The target is Competence protein J (ComJ) from an unclassified Roseateles.

Target sequence: MPLLHRASLVVFADYFQFYIASVGANWSAPEDWSDDDLRNGGKVTESVVAIAPVSNMDVPVEVEVFTEEQTIDLGSFDHAFSCSLRLETGHLQLHECTGPERLFLSVSAGDYQVVVLFSGLERIGAHGLAGKDSYKIALWPGSPQDFKVLKQWTGDWRN

Starting minibinder sequence: SKKEELVKRVEEIAEKHKVKDGRVKLGFRQLIKMIQNGQFTEESIKKLKEKYEERGEENPESPLVKLSLSIIGDMAKAYEEVMLKDQ

Modelled complex:
């Protein structure tokens, strides 16, 4: 089986943000989000993937690390983007906007391809903060690639 | 309108707290949009306050949690004055 790690957790989407990042790199959260950045659902550097949930409360998140590239059925998801993350020290973290680190994984050092998958986006409640949205992040070793929206949600990003 | 007045109050709250952190700024941007869309209510304020109170119990010395509690307190007052009180 190519699956190396699977972690399921609840993340507080504080300030409509959380991060997958390279531990040991001097990363900082991306700033200056444009309307396009919000519509893309994320904003990245080589050491951090900032994900922008559509809700502002606790959201289910699943992180999966594979030993090799996976085929993902995008039809099951509302939105998806791909990007890259450099894990120079072989350590991956999931970090809430205001802290703390919620997940720490040890993997082989190197470049990873990342796919972020969004579900339940149409279920945002009347008060706009909570919904039934959930997020899945899949990673595998692979050469760096530019940020790309794989499937575009056409709903209200509030952009 | 009441929505426009509440947005103005939110902008004043951001200025009062000298919000320069890009992470916090995105939160204010989204909040203003929610107000304009009719998606920010008294229940929204209650849920945020409860969440930051929980975080404050876990890490009472966090400056960002303290700031967030102060902001949501100002928001609750502004919401009451603009949206709930009659004249």
């Amino acid at each position: 089986m190519p699956l190396l790690h699977r972690a399921s957790l609840v993340v507080f989407a504080d300030y409509f943000q959380f991060y997958i990042a390279s531990v040991g790199a001097n990363w900082s959260a991306p700033e200056d989000w444009s309307d396009d950045d919000l519509r893309n659902g994320g904003k990245v550097t080589e050491s951090v993937v900032a994900i922008a949930p559509v809700s502002n409360m606790d959201v289910p998140v699943e992180v999966e690390v594979f030993t090799e590239e996976q085929t993902i059925d995008l039809g099951s998801f509302d939105h998806a983007f791909s990007c890259s993350l450099r894990l120079e020290t072989g350590h991956l973290q999931l970090h809430e906007c205001t802290g703390p680190e919620r997940l720490f994984l040890s993997v082989s050092a190197g470049d990873y391809q990342v796919v972020v998958l969004f579900s339940g986006l149409e279920r945002i409640g009347a008060h706009g903060l909570a919904g039934k949205d959930s997020y899945k992040i899949a990673l595998w070793p692979g050469s760096p690639q530019d940020f790309k929206v794989l499937k575009q949600w056409t709903g209200d990003w509030r952009n | 309108s009441k929505k426009e007045e509440l947005v103005k109050r939110v902008e004043e709250i951001a200025e009062k707290h000298k919000v320069k952190d890009g992470r916090v700024k995105l939160g204010f941007r989204q909040l203003i949009k929610m107000i304009q869309n009719g998606q920010f209510t008294e229940e929204s304020i209650k849920k945020l306050k409860e969440k930051y109170e929980e975080r404050g119990e876990e890490n009472p010395e966090s400056p960002l949690v303290k700031l967030s509690l102060s902001i949501i307190g100002d928001m609750a007052k502004a919401y009451e004055e603009v949206m709930l009180k009659d004249q």

All structures and outcomes described here are unverified computational predictions, not measurements.

## Mutant 1: K47V

The binder substitution K47V brought no clear change in predicted binding. Lysine, in helix 3, had rested against target M57 and H127, whereas the shorter valine reached only M57. Elsewhere, binder R55 gained hydrogen bonds to target T98 and G99. The starting design remained the parent.

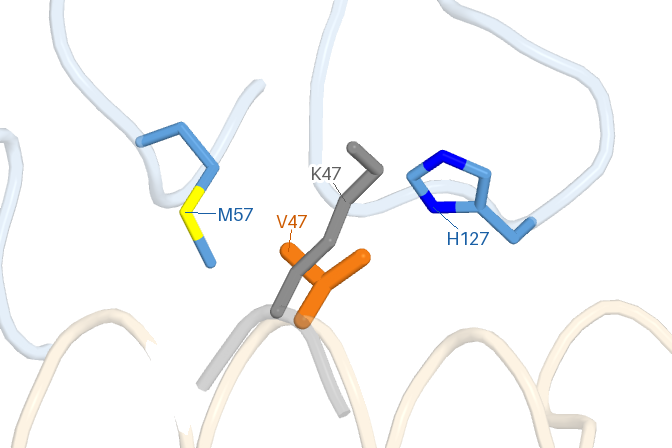
Binder K47V beside M57 and H127, with the old side chain gray, the new one orange and target residues blue. In every panel, a dashed line is a polar contact in that particular model; a bond that most other predictions lack is treated as absent in the text.

## Mutant 2: L26M

In the L26M mutant, the modelled interaction was preserved. Methionine, in helix 2, kept leucine's contacts with target Q17, W33 and L38 and added F16. A flexible hydrophobic chain apparently suited this site about equally well, and the parent kept leucine.

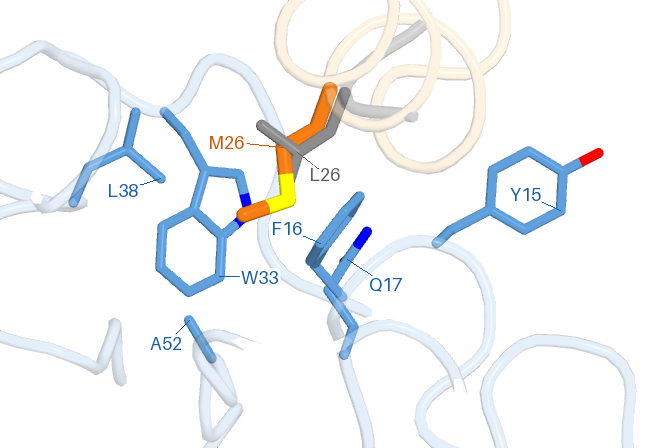
Binder L26M among target F16, Q17, W33 and L38.

## Mutant 3: L26Y and R55N

Following L26Y and R55N, the target was predicted to be bound less well than by the parent. Tyrosine retained target L38 but exchanged Q17 and W33 for Y15 and F16, and binder R23 lost its backbone hydrogen bond to target Q17. Asparagine, in helix 3, replaced arginine's contact with target F12 and salt bridge to E96 with a hydrogen bond to T98. Either substitution could have been responsible, and neither was kept.

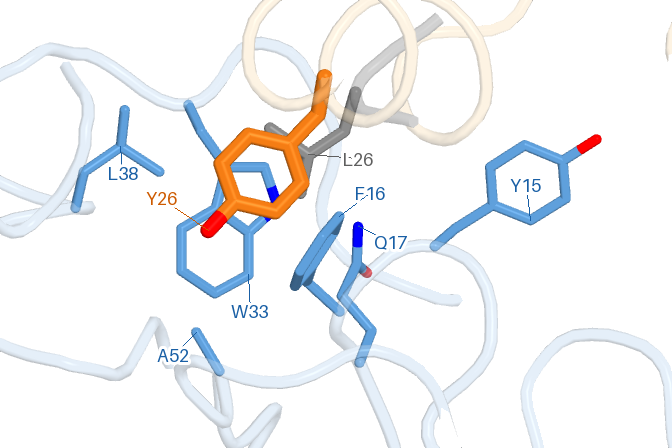
Binder L26Y with target Y15, F16, Q17, W33 and L38.

## Mutant 4: N59F and S62N

Together, N59F and S62N gave a predicted improvement on the parent. Neither loop position had previously held a steady contact with ComJ. Now phenylalanine lay against target P100, a pairing that often suits aromatic rings, and asparagine hydrogen-bonded to the backbone of target T98. Engaging this target loop probably helped, although the two contributions could not be separated. This mutant became the parent.

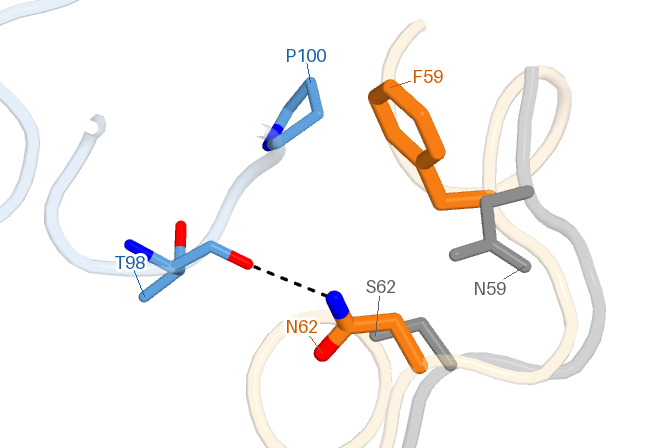
Binder N59F and S62N with target T98 and P100.

## Mutant 5: Q39T

In the Q39T mutant, the computed interaction was weakened. The loop glutamine had only grazed target A126, H127, G128 and R158, and threonine no longer reached R158. Side-chain length may have mattered, though such faint contacts explained little. The parent kept glutamine.

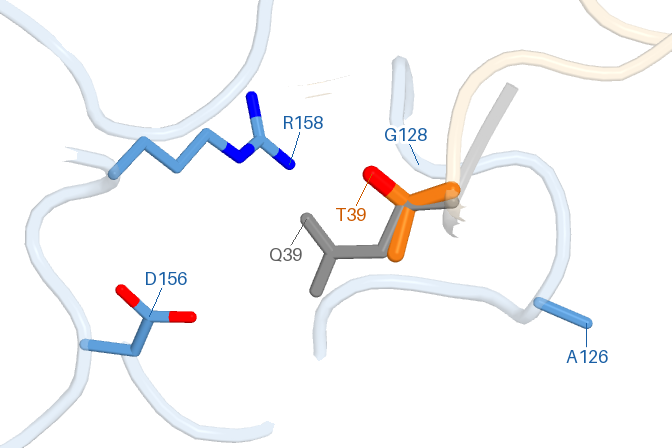
Binder Q39T near target A126, G128, D156 and R158.

## Mutant 6: K47H and R55W

With K47H and R55W, predicted binding fell far below the parent's. Histidine touched target M57 in place of H127. Tryptophan lay across target F12, E96, G99 and P100, giving up arginine's salt bridge to E96 and hydrogen bond to T98. A bulky ring beside an acidic residue may have been costly, but its effect was not isolated. Both substitutions were dropped.

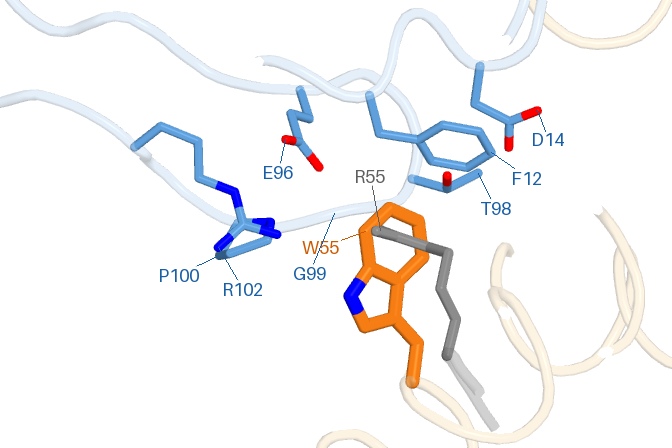
Binder R55W with target F12, E96, T98, G99 and P100.

## Mutant 7: R55L

R55L left predicted binding about level with the parent. Leucine contacted target F12 and T98 without arginine's polar bonds, and binder R23 and N62 lost their hydrogen bonds to target C97 and T98. Removing the positive charge near target R102, along with new packing by binder R23 and L64, may have offset those losses. Arginine was retained.

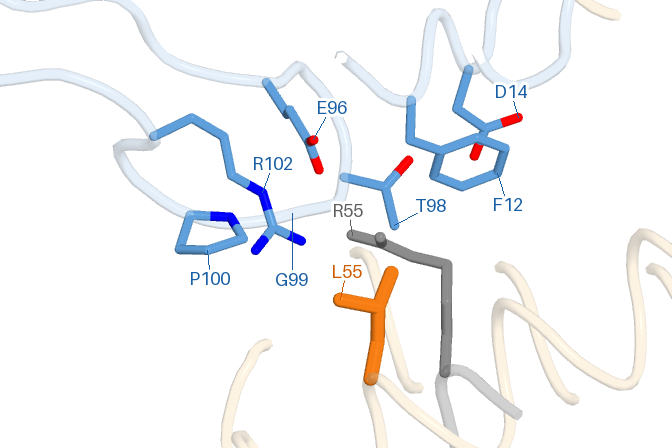
Binder R55L with target F12, E96, T98 and R102.

## Mutant 8: R29K and Q30A

In the mutant carrying R29K and Q30A, both in helix 2, the modelled interaction was weakened. Lysine preserved the salt bridge to target D35 and contact with L38, but not arginine's hydrogen bond to the W33 backbone. Alanine still touched target F16 but lost R158. Either loss might have accounted for the decline, and the parent stood.

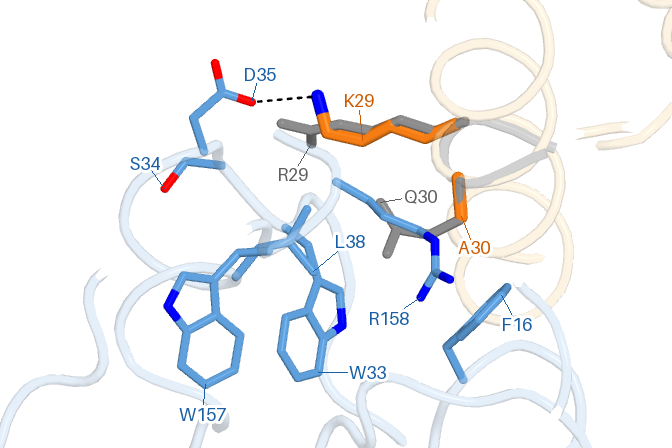
Binder R29K and Q30A with target F16, W33, D35, L38 and R158.

## Mutant 9: L26Y and N62S

Following L26Y and N62S, the target was expected to be bound far less well than by the parent. Tyrosine kept leucine's contacts and added target F16, while serine lost the hydrogen bond to the target T98 backbone. That bond had also vanished with R55L at no net cost, so crowding by tyrosine was a plausible, though unproven, contributor. Neither substitution was carried forward.

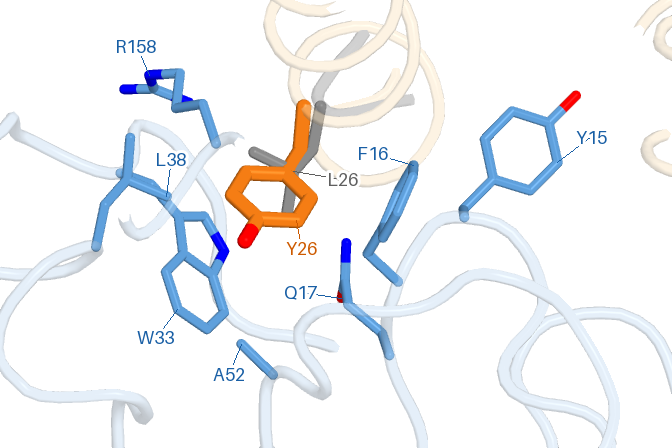
Binder L26Y among target F16, Q17, W33 and L38.

## Mutant 10: K47M

K47M produced a predicted gain over the parent. Lysine had been touching only target H127, whereas methionine spanned M57, H127 and L129. A long, uncharged chain probably matched this largely hydrophobic patch better than one ending in a charge. This mutant became the parent.

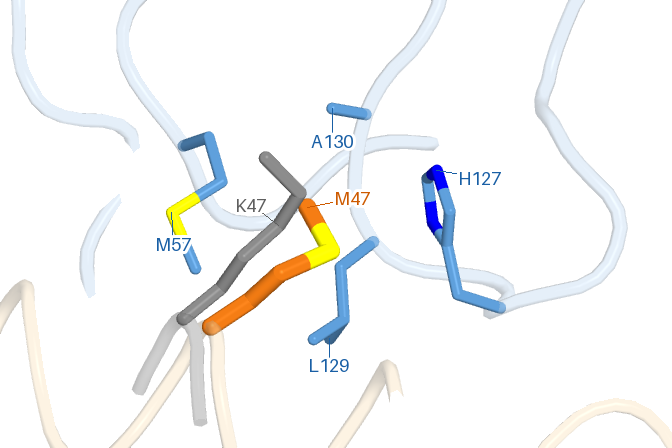
Binder K47M with target M57, H127, L129 and A130.

## Mutant 11: N37K

In the N37K mutant, the computed interaction was essentially unchanged. Asparagine, in helix 2, had merely brushed target D156, while lysine settled against it and formed a salt bridge. The cost of drawing both charges away from water may have cancelled their attraction. The substitution was not adopted.

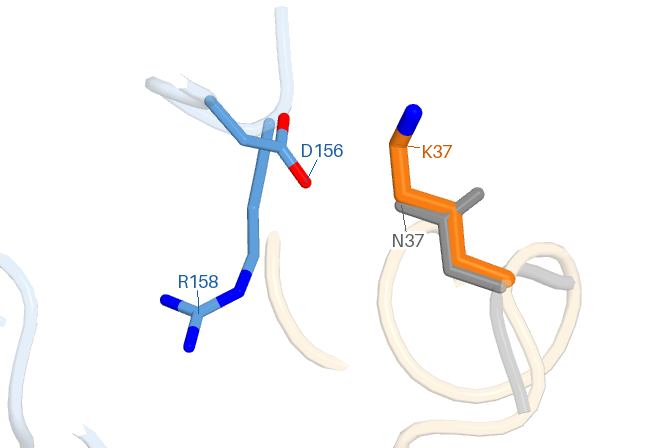
Binder N37K near target D156 and R158.

## Mutant 12: L26F and Q39T

After L26F and Q39T, predicted binding was weaker than the parent's. Phenylalanine added target Y15, F16 and L38 to leucine's contacts with Q17 and W33. Threonine lost the hydrogen bond that glutamine made to target R158 in this parent. Since Q39T had been unfavorable alone, it may have sufficed to cause the decline, leaving the ring's effect uncertain. Both were discarded.

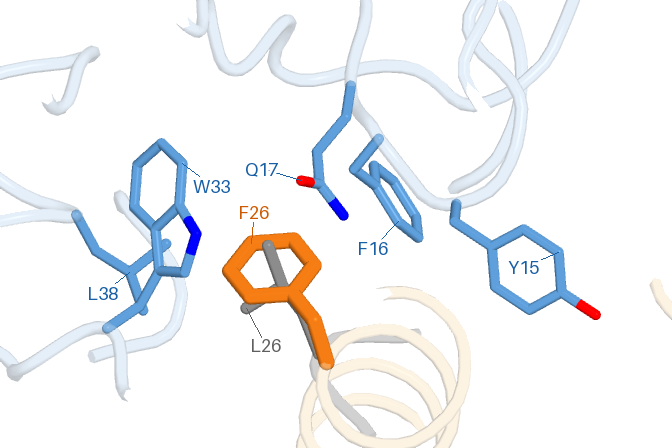
Binder L26F with target Y15, F16, Q17, W33 and L38.

## Mutant 13: M47T

M47T was a predicted step back from the parent. Threonine still met target M57 and L129 but fell short of H127, as valine had earlier. This supported the idea that the position rewarded reach together with hydrophobicity. Methionine stayed.

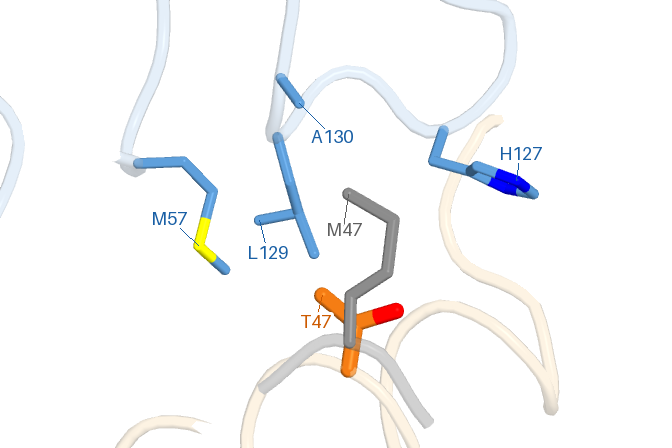
Binder M47T beside target M57, H127 and L129.

## Mutant 14: E57K and G73A

In the mutant combining E57K and G73A, the modelled interaction was preserved. These binder positions, in helices 3 and 4 respectively, made no lasting contact with ComJ before or after, which probably explained the indifference. The parent was unchanged.

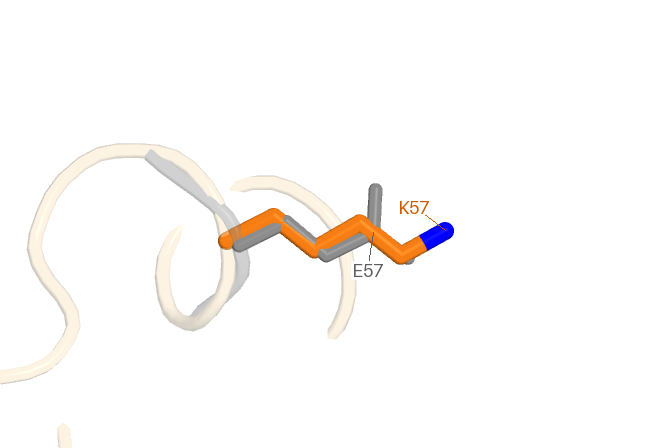
Binder E57K, with no target residue close enough to be drawn.

## Mutant 15: V65G

Following V65G, the target was predicted to be bound much more weakly than by the parent. Both valine and glycine only skimmed target T98, so direct contacts did not explain the drop. Glycine may have destabilized helix 4 or loosened the binder's own packing. Consistent with a wider shift, binder E43 lost its contact with target H127, and binder S44 its hydrogen bond to that residue. Valine was kept.

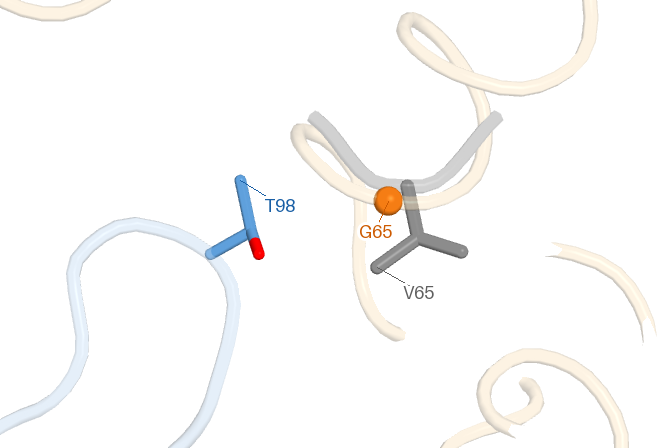
Binder V65G near target T98.

## Mutant 16: Y52H and G56L

Y52H and G56L, both in helix 3, made no clear difference to predicted binding. Histidine reproduced tyrosine's packing against target F12 and D14 and its hydrogen bond to D14, suggesting that another polar ring could serve. Binder position 56 formed no stable target contact either way, and binder R55 lost its hydrogen bonds to target T98 and G99. Neither substitution was adopted.

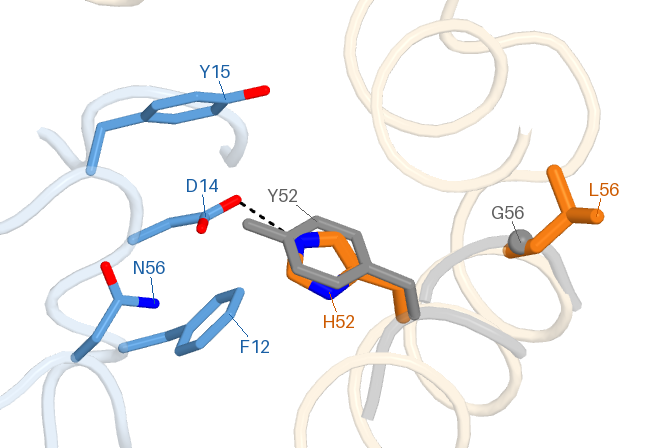
Binder Y52H and G56L with target F12, D14, Y15 and N56.

## What the predictions favor

The best design overall was mutant 10, which carried K47M, N59F and S62N. It was predicted to bind better than the starting design, and its interface was modelled with confidence.

Final sequence: SKKEELVKRVEEIAEKHKVKDGRVKLGFRQLIKMIQNGQFTEESIKMLKEKYEERGEEFPENPLVKLSLSIIGDMAKAYEEVMLKDQ

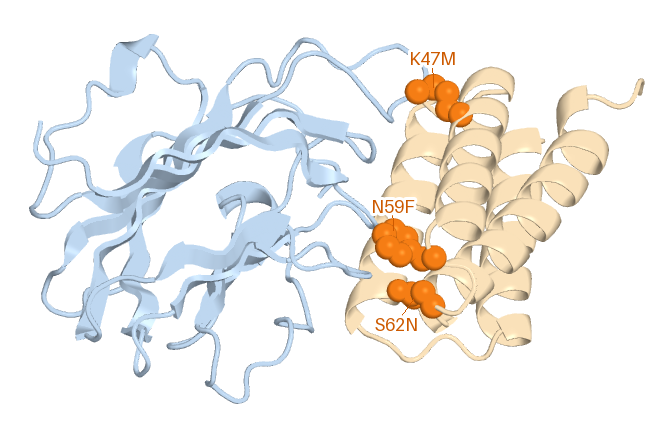
The final complex, with the target pale blue, the binder pale orange and side chains that differ from the start as orange spheres.

In helix 2, the predictions favor leucine or methionine at binder position 26, against target Q17 and W33. They also favor keeping binder R29 and Q30, tested only together, facing target W33, D35 and F16. In the following loop, glutamine at 39, long enough to reach target R158, is preferred to threonine.

In helix 3, they favor a long hydrophobic chain at 47 to span target M57, H127 and L129. A hydrogen-bonding ring at binder position 52 suits target D14, and either arginine or leucine at 55 suits target F12. In the next binder loop, they favor phenylalanine at 59 paired with asparagine at 62, engaging target P100 and T98. Binder R23, M34, K51 and S68 also carried the modelled interface, meeting target Q17, L129, D58 and Y15 respectively, but were never varied.

The predictions argue against glycine at binder position 65 and threonine at 39 or 47. Aromatic rings at 26, histidine at 47, asparagine or tryptophan at 55 and a return to serine at 62 deserve caution, although each was tried only alongside another substitution.